Redesigning a minibinder for human C11orf68

The target was the human UPF0696 protein C11orf68.

Target sequence: EDGFTAEHLAAEAMAADMDPWLVFDARTTPATELDAWLAKYPPSQVTRYGDPGSPNSEPVGWIAVYGQGYSPNSGDVQGLQAAWEALQTSGRPITPGTLRQLAITHHVLSGKWLMHLAPGFKLDHAWAGIARAVVEGQLQVAKVSPRAKEGGRQVICVYTDDFTDRLGVLEADSAIRAAGIKCLLTYKPDVYTYLGIYRANRWHLCPTLYESRFQLGGSARGSRVLDRANNVELT

Starting binder sequence: SVTIRVEVRDGDREYIFWWTVDSPEELRRIIELILEFLRELGVDEVTVEVEADSPEEAREIAEILRELFKELGFKDVTIRVEGDKVEVTGTL

Modelled complex:
Amino acid sequence: EDGFTAEHLAAEAMAADMDPWLVFDARTTPATELDAWLAKYPPSQVTRYGDPGSPNSEPVGWIAVYGQGYSPNSGDVQGLQAAWEALQTSGRPITPGTLRQLAITHHVLSGKWLMHLAPGFKLDHAWAGIARAVVEGQLQVAKVSPRAKEGGRQVICVYTDDFTDRLGVLEADSAIRAAGIKCLLTYKPDVYTYLGIYRANRWHLCPTLYESRFQLGGSARGSRVLDRANNVELT
Amino acid sequence: SVTIRVEVRDGDREYIFWWTVDSPEELRRIIELILEFLRELGVDEVTVEVEADSPEEAREIAEILRELFKELGFKDVTIRVEGDKVEVTGTL
């Protein structure tokens, strides 16, 4: 933990998880209603705390779209944390391989592609493309942060269910690119979040596992993906 | 290091959050921010569970949590200390 700023960020993250979410759930809502919902709640105009003139009058923590096949499963998070505590006191080295093995053992395998965009048309257009890909079944679940009071970049998170399944992660990258997304993507396994391990940590672990950069090439894939842990290009 | 689990009940919804901190001082700062937010939000019930490095540290942490729950106006506060574990529950 890096002191005061990290503590504030943790509290703000909890607050967003706790506040109401605006959700389009394809499991219970017809796909024909998606475009109207997107027009009503563009992420560049949905405000974090329900500012005057915004489409929401209440706080919104996240705007989310759940696909037809979405089934939440966090795995054995409690066992993961107990094993992490034991590992820290054991004197054994803590490495990215250690985290991977903990995640596998405890079945805490989800992860997410992240993109950061300024409020405005590009963000809303990107979110709409992602949301359609989720409802059409190319992606399983995504969320986007609402507009903050101070402005600044917003984040779209596109989830995958198994960060150790490289093919599945790359398929999600391809689906994001097919939706017309050209910005930098970074991929972070949820195990780091559940253990409270952020970029500035005492073990020098890197929570970013993959980077994806758009690459013009004529194929539907359209990206170059780098494995940050091993510094190896996958594509 | 100290592992913190915060369970929040708000109506029929339940939220569980996890952190690892390096010291009881860091624990106090994080928990104070969290409880203050949860009090402002008006949730029904909060449970804070901490796994300490020793029974002595667990008792120290229990007193910190008791003080914080009391200062922030939580009601029906129950505290259980078992070995290295502390569990504090309070309602609003």

All structures, and all verdicts on whether a change strengthened, weakened or maintained binding, were computed rather than measured.

The first candidate changed Glu14 to Thr, Trp18 to Tyr and Thr20 to Val, all in the binder's second strand. It fared just as poorly by the score as the starting design. Neither could be placed on the target with confidence, so there were no reliable contacts to compare, and the starting design remained the parent sequence, the one on which further changes were made.

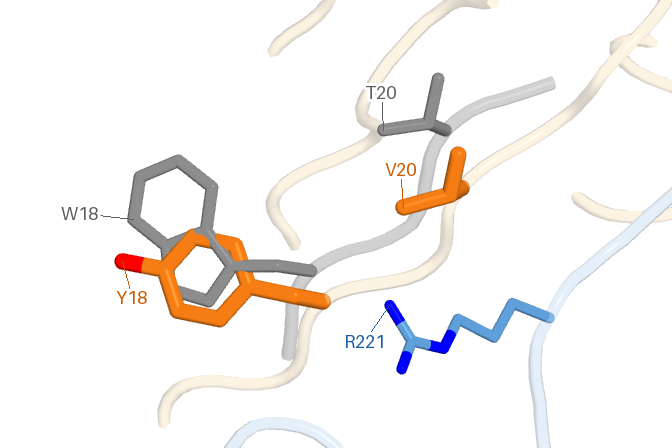
Thr20 to Val and Trp18 to Tyr near target Arg221, with the old binder laid onto the new pose, old side chains in gray, new ones in orange and target residues in blue. Dashes in these pictures mark polar contacts in a single prediction; the text goes by what most predictions agree on, which may be fewer bonds.

Changing Tyr15 to Trp in the second strand, with Ile30 to Phe and Glu32 to Arg in the first helix, was computed to be highly favorable. The binder now took up a defined position, in which Trp15 rested on target Met18 and Phe30 lay against target Glu7 and Ala10. Arg32 found no lasting partner on the target. The larger aromatic side chains plausibly covered more of this target helix, although the candidate did not separate the three changes. It became the parent sequence.

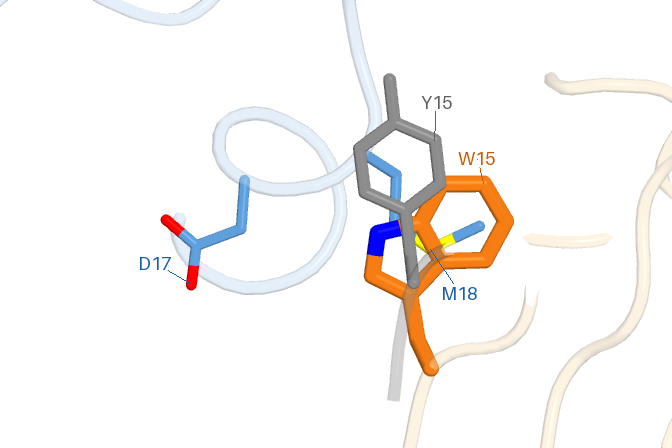
Tyr15 to Trp beside target Asp17 and Met18.

The next candidate combined Trp18 to Tyr with two changes in the first helix, Leu33 to Met and Phe37 to Trp, and was predicted to be very damaging. In the parent sequence, Trp18 had touched target Gln81 and Leu195, Leu33 had met target Glu7 and His8, and Phe37 had covered target Ala11, Glu12 and Ala15. With all three altered, the binder no longer had a credible placement, and no single change could be blamed. None was kept.

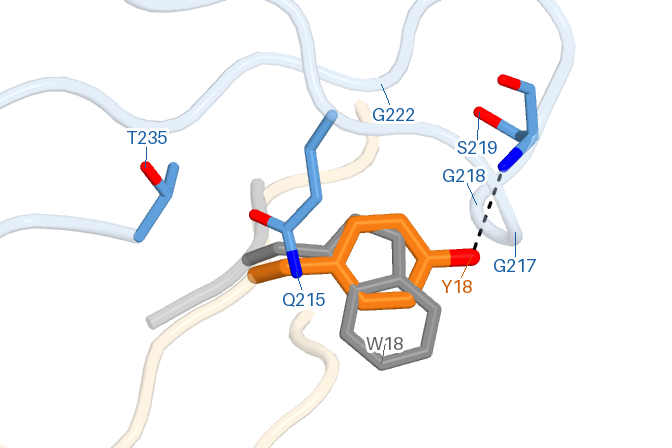
Trp18 to Tyr, with the old binder overlaid on the new pose, near target Gln215, Ser219 and Thr235.

Asp22 to Glu in a loop, together with Glu26 to Lys and Phe37 to Trp in the first helix, was far inferior by the score. Asp22 had only grazed target Arg202, while Glu26 had sat against the similarly charged target Glu7. A lysine might have been expected to relieve that repulsion, but the modelled complex was too uncertain to show what any new side chain did. The parent sequence stayed.

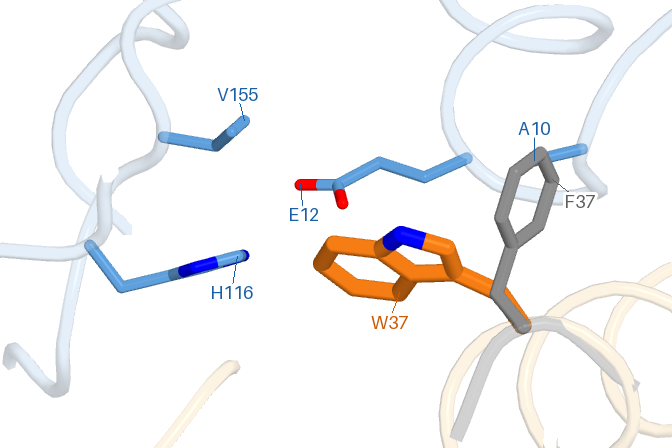
Phe37 to Trp, with the old binder overlaid on the new pose, among target Ala10, Glu12, His116 and Val155.

Another candidate joined Phe37 to Trp with Trp15 to Tyr and Thr20 to Val. This set was computed to be strongly unfavorable and was dropped. Besides altering the ring over the target's alanines, it replaced the tryptophan on target Met18 and a threonine that had leaned on target Trp203. Again no dependable arrangement emerged, leaving each change's share unclear.

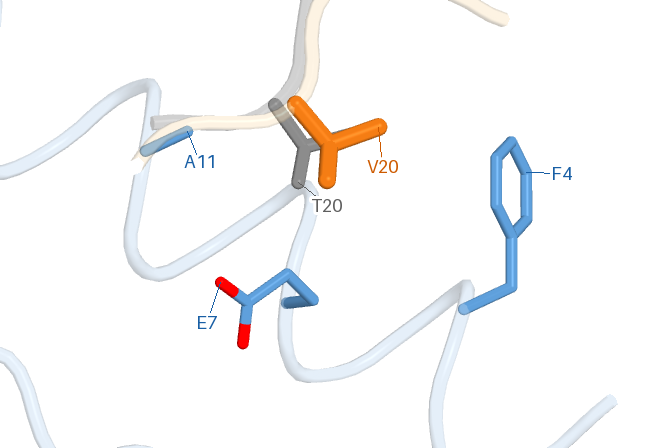
Thr20 to Val, with the old binder overlaid on the new pose, near target Phe4, Glu7 and Ala11.

On its own, Trp15 to Tyr was predicted to be harmful. Undoing this one earlier change was enough to cost the binder its defined position. The broad indole of tryptophan probably gave the flexible, nonpolar side chain of target Met18 a better surface than the smaller ring of tyrosine could. Trp15 was retained.

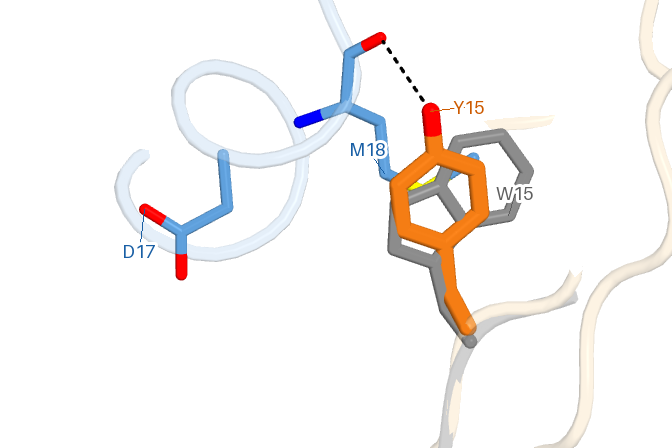
Trp15 to Tyr beside target Asp17 and Met18.

A candidate carrying Trp18 to Tyr, Phe37 to Trp and, farther along the first helix, Glu40 to Tyr was far superior by the score. Tyr18 kept the old contacts with target Gln81 and Leu195, added target Trp84 and Glu85, and formed a hydrogen bond to that glutamate, a natural partner for a hydroxyl group. Trp37 covered the same patch as phenylalanine had and also reached target Met14. Elsewhere, binder Ser1 gained a contact with target Trp203, binder Thr20 one with target Trp84, and binder Arg5 a hydrogen bond to target Gln81.

Position 40 had no persistent contact before or after. Yet Tyr18 and Trp37 had fared badly alongside Met33 and Glu40, which suggested that keeping Leu33, introducing Tyr40, or both made the difference. A change found in several poor combinations could evidently belong to a good one. All three changes entered the parent sequence.

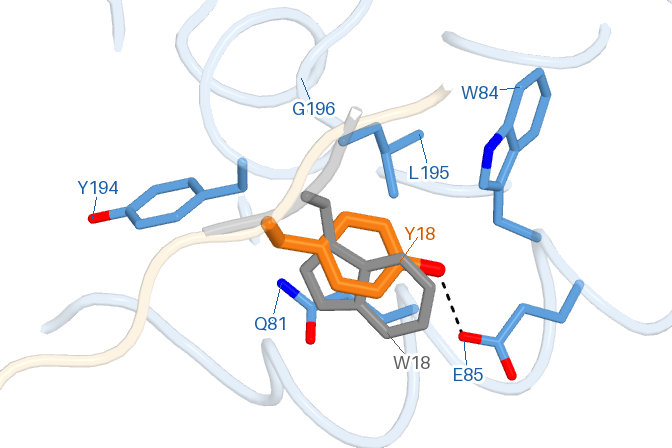
Trp18 to Tyr among target Gln81, Trp84, Glu85 and Leu195.

Glu51 to Arg, in the binder's third strand, was predicted to be very harmful. The local chemistry did not explain this, since a repulsion from target Glu85 gave way to a salt bridge with it. The cost may have arisen at the start of the binder chain. Ser1 lost its hydrogen bond to target Gln88 and its contact with target Trp203, turning to target Arg202, while Thr3 left target Glu85 to bond with Gln88. The arginine was not carried forward.

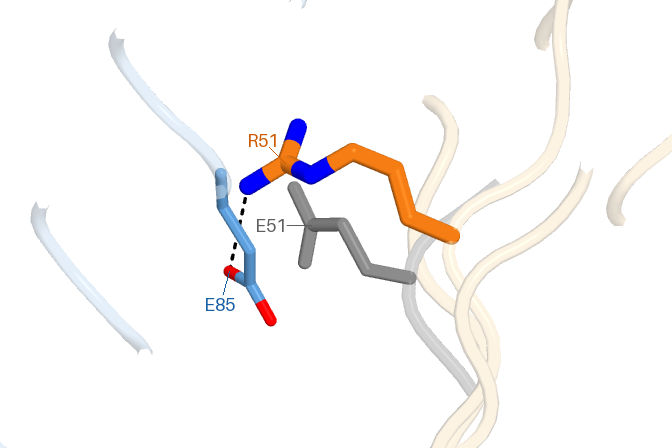
Glu51 to Arg next to target Glu85.

Taken together, Trp15 to Tyr, Thr20 to Val and Asp22 to Glu were computed to be markedly unfavorable. Tyr15 still reached target Met18. Val20 preserved a backbone hydrogen bond with target Gly196 and the contact with target Trp203 but, lacking a hydroxyl, lost threonine's hydrogen bonds to target Trp84 and the backbone of target Leu195. Position 22 exchanged target Arg202 for a salt bridge with target Arg199 and a contact with Ala200. Binder Ser1 and Thr3 shifted much as in the preceding candidate. Losing Trp15 was a likely contributor, given its earlier result alone, and the parent sequence stood.

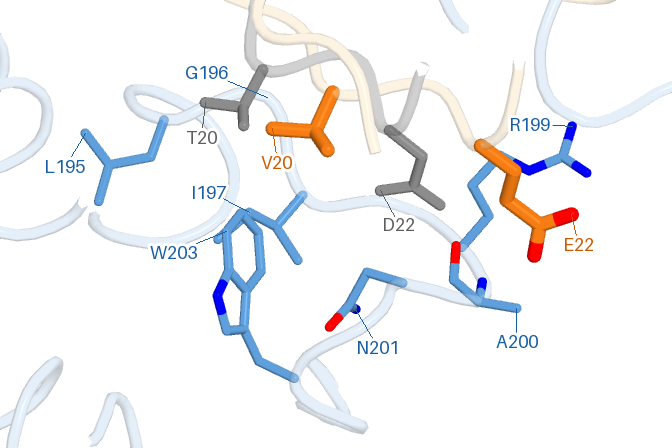
Thr20 to Val and Asp22 to Glu along target Leu195, Gly196, Arg199, Ala200 and Trp203.

Pairing Asp22 to Glu with Glu51 to Lys gave a candidate that was much inferior by the score. Glu22 turned a simple contact with target Arg202 into a salt bridge, and Lys51 lay against target Glu85 without the former repulsion. Binder Arg13 and Trp19 gained contacts too. However, Ser1 once more left target Gln88 and Trp203, and Thr3 left target Glu85. Attractive charge pairs may not have made up for a disturbed fit at this edge. The pair was set aside.

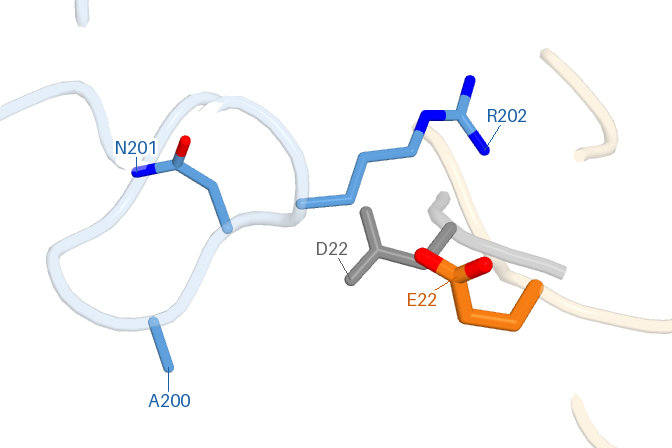
Asp22 to Glu beside target Ala200, Asn201 and Arg202.

Glu14 to Thr and Ile16 to Tyr, both in the second strand, were predicted to be tolerated, with about the same result as the parent sequence. Neither position held on to the target in either form, which probably explained the indifference. Binder Arg5 traded its bond to target Gln81 for a salt bridge with target Glu85, while binder Arg29 and Trp37 lost touch with target Phe4 and Met14, respectively. The parent sequence was left as it was.

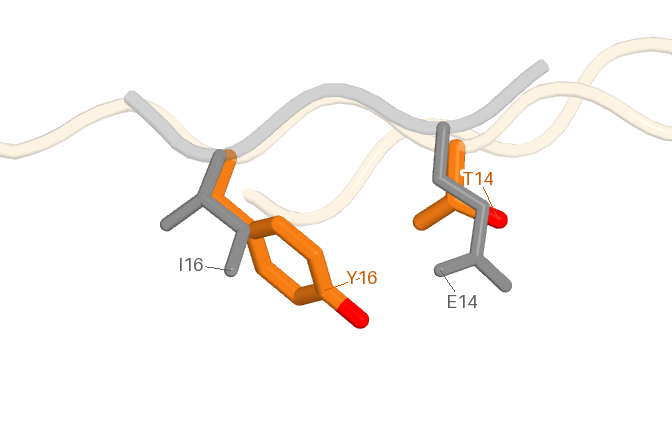
Glu14 to Thr and Ile16 to Tyr, with no target residue near enough to draw.

The following candidate made the changes Asp10 to Lys in the first strand, Thr20 to Val, Arg32 back to Glu, and Glu51 to Lys. The combination was predicted to be advantageous and became the parent sequence. Val20 gave up threonine's side-chain hydrogen bonds, but nestled against target Trp84 and Trp203, suitable neighbors for a nonpolar group, and kept the backbone bond to target Gly196. Lys51 replaced the like charge beside target Glu85, and binder Leu33 gained target Ala11. Positions 10 and 32 had no regular contact with the target.

Binder Thr3 and Asp22 lost contacts, but Ser1 held its partners, unlike in the two recent candidates containing Val20 or Lys51. That may have mattered, although none of the four changes could be credited individually.

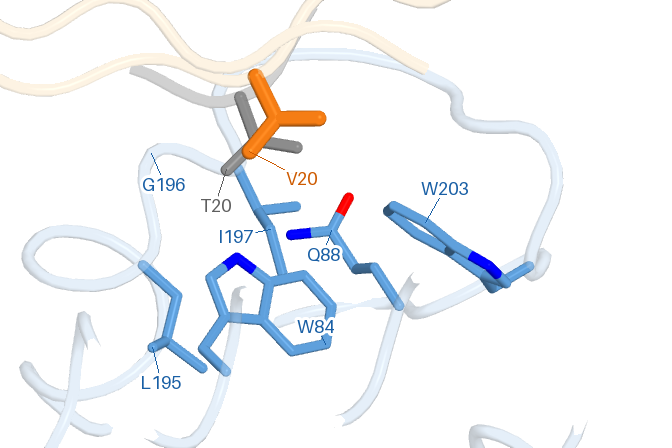
Thr20 to Val among target Trp84, Gln88, Gly196 and Trp203.

Phe30 to Leu, in the first helix, was computed to be unfavorable. Leucine still met target Glu7 and Tyr198 but no longer reached target Ala10. Farther away, binder Tyr18 lost target Trp84 and moved its hydrogen bond from target Glu85 to Gln81, and Ser1 lost its bond to target Gln88. New links from binder Ser1 and Asp53 to target Arg202 apparently did not compensate. A flat ring seemed to fill this site better than a smaller, branched side chain, and Phe30 stayed.

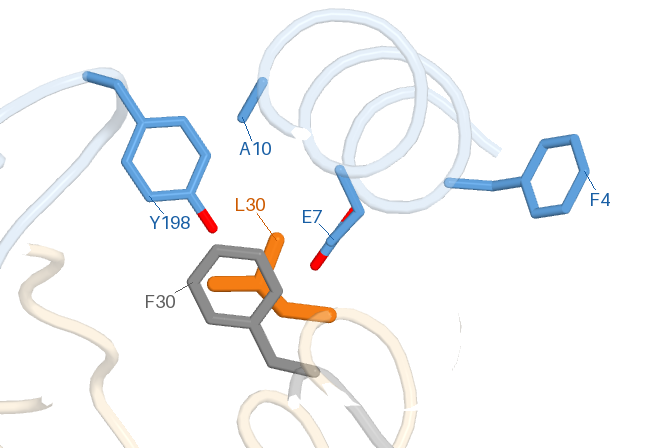
Phe30 to Leu near target Phe4, Glu7, Ala10 and Tyr198.

Changing Tyr18 to His was predicted to be damaging. Tyrosine had spanned target Gln81, Trp84, Glu85 and Leu195, whereas histidine touched and hydrogen-bonded to Gln81 alone. Binder Val20 also slipped off target Trp84, and Ser1 off target Trp203. The shorter, more polar ring probably could not both cover the nonpolar patch and reach target Glu85, and Tyr18 was kept.

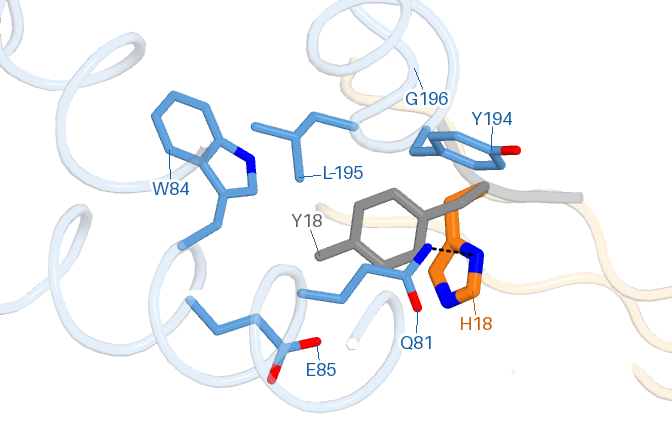
Tyr18 to His among target Gln81, Trp84, Glu85 and Leu195.

The best design overall was therefore the candidate that introduced Lys10. It differed from the start by Asp10 to Lys, Tyr15 to Trp, Trp18 to Tyr, Thr20 to Val, Ile30 to Phe, Phe37 to Trp, Glu40 to Tyr and Glu51 to Lys. It was far superior to the start by the score, and its interface was predicted with confidence.

Final binder sequence: SVTIRVEVRKGDREWIFYWVVDSPEELRRFIELILEWLRYLGVDEVTVEVKADSPEEAREIAEILRELFKELGFKDVTIRVEGDKVEVTGTL

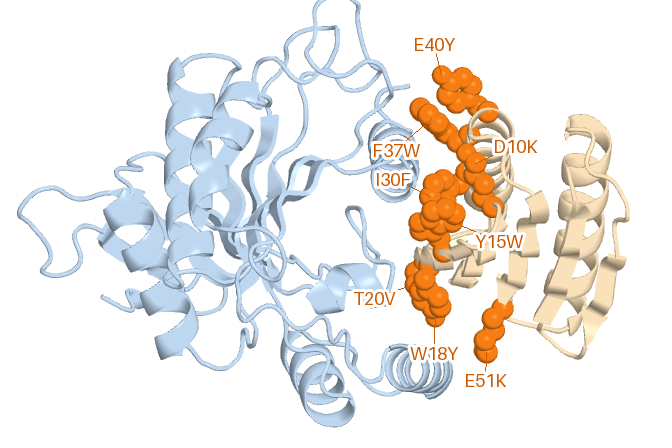
The whole final complex, with the target in pale blue, the binder in pale orange and side chains that differ from the start as orange spheres.

Against this target, the predictions favored large aromatic and other nonpolar side chains along the target helix from Glu7 to Met18. Single changes supported tryptophan at binder position 15, on target Met18, and phenylalanine at 30, between target Glu7, Ala10 and Tyr198. Binder Trp37 lay over target Ala11, Met14 and Ala15, though it was only tested in combinations. Binder Phe17, Trp19, Leu33, Ile34, Leu38 and Leu41 completed that face. On the neighboring patch, the predictions favored tyrosine at binder position 18, touching target Trp84 and bonding to Glu85. They accommodated a small branched residue at 20, valine or threonine, with its backbone paired to target Gly196.

The predictions argued against shrinking the aromatic side chains at binder positions 15 and 30, or putting histidine at 18. They also gave no reward for simply adding salt bridges: Arg51 and every candidate with Glu22 fared badly, and Lys51 appeared in an improvement only as part of a larger set. Once binder Ser1 sat against target Gln88 and Trp203, every candidate that broke either contact fared worse, so that edge seemed worth preserving, even though Ser1 itself was never changed.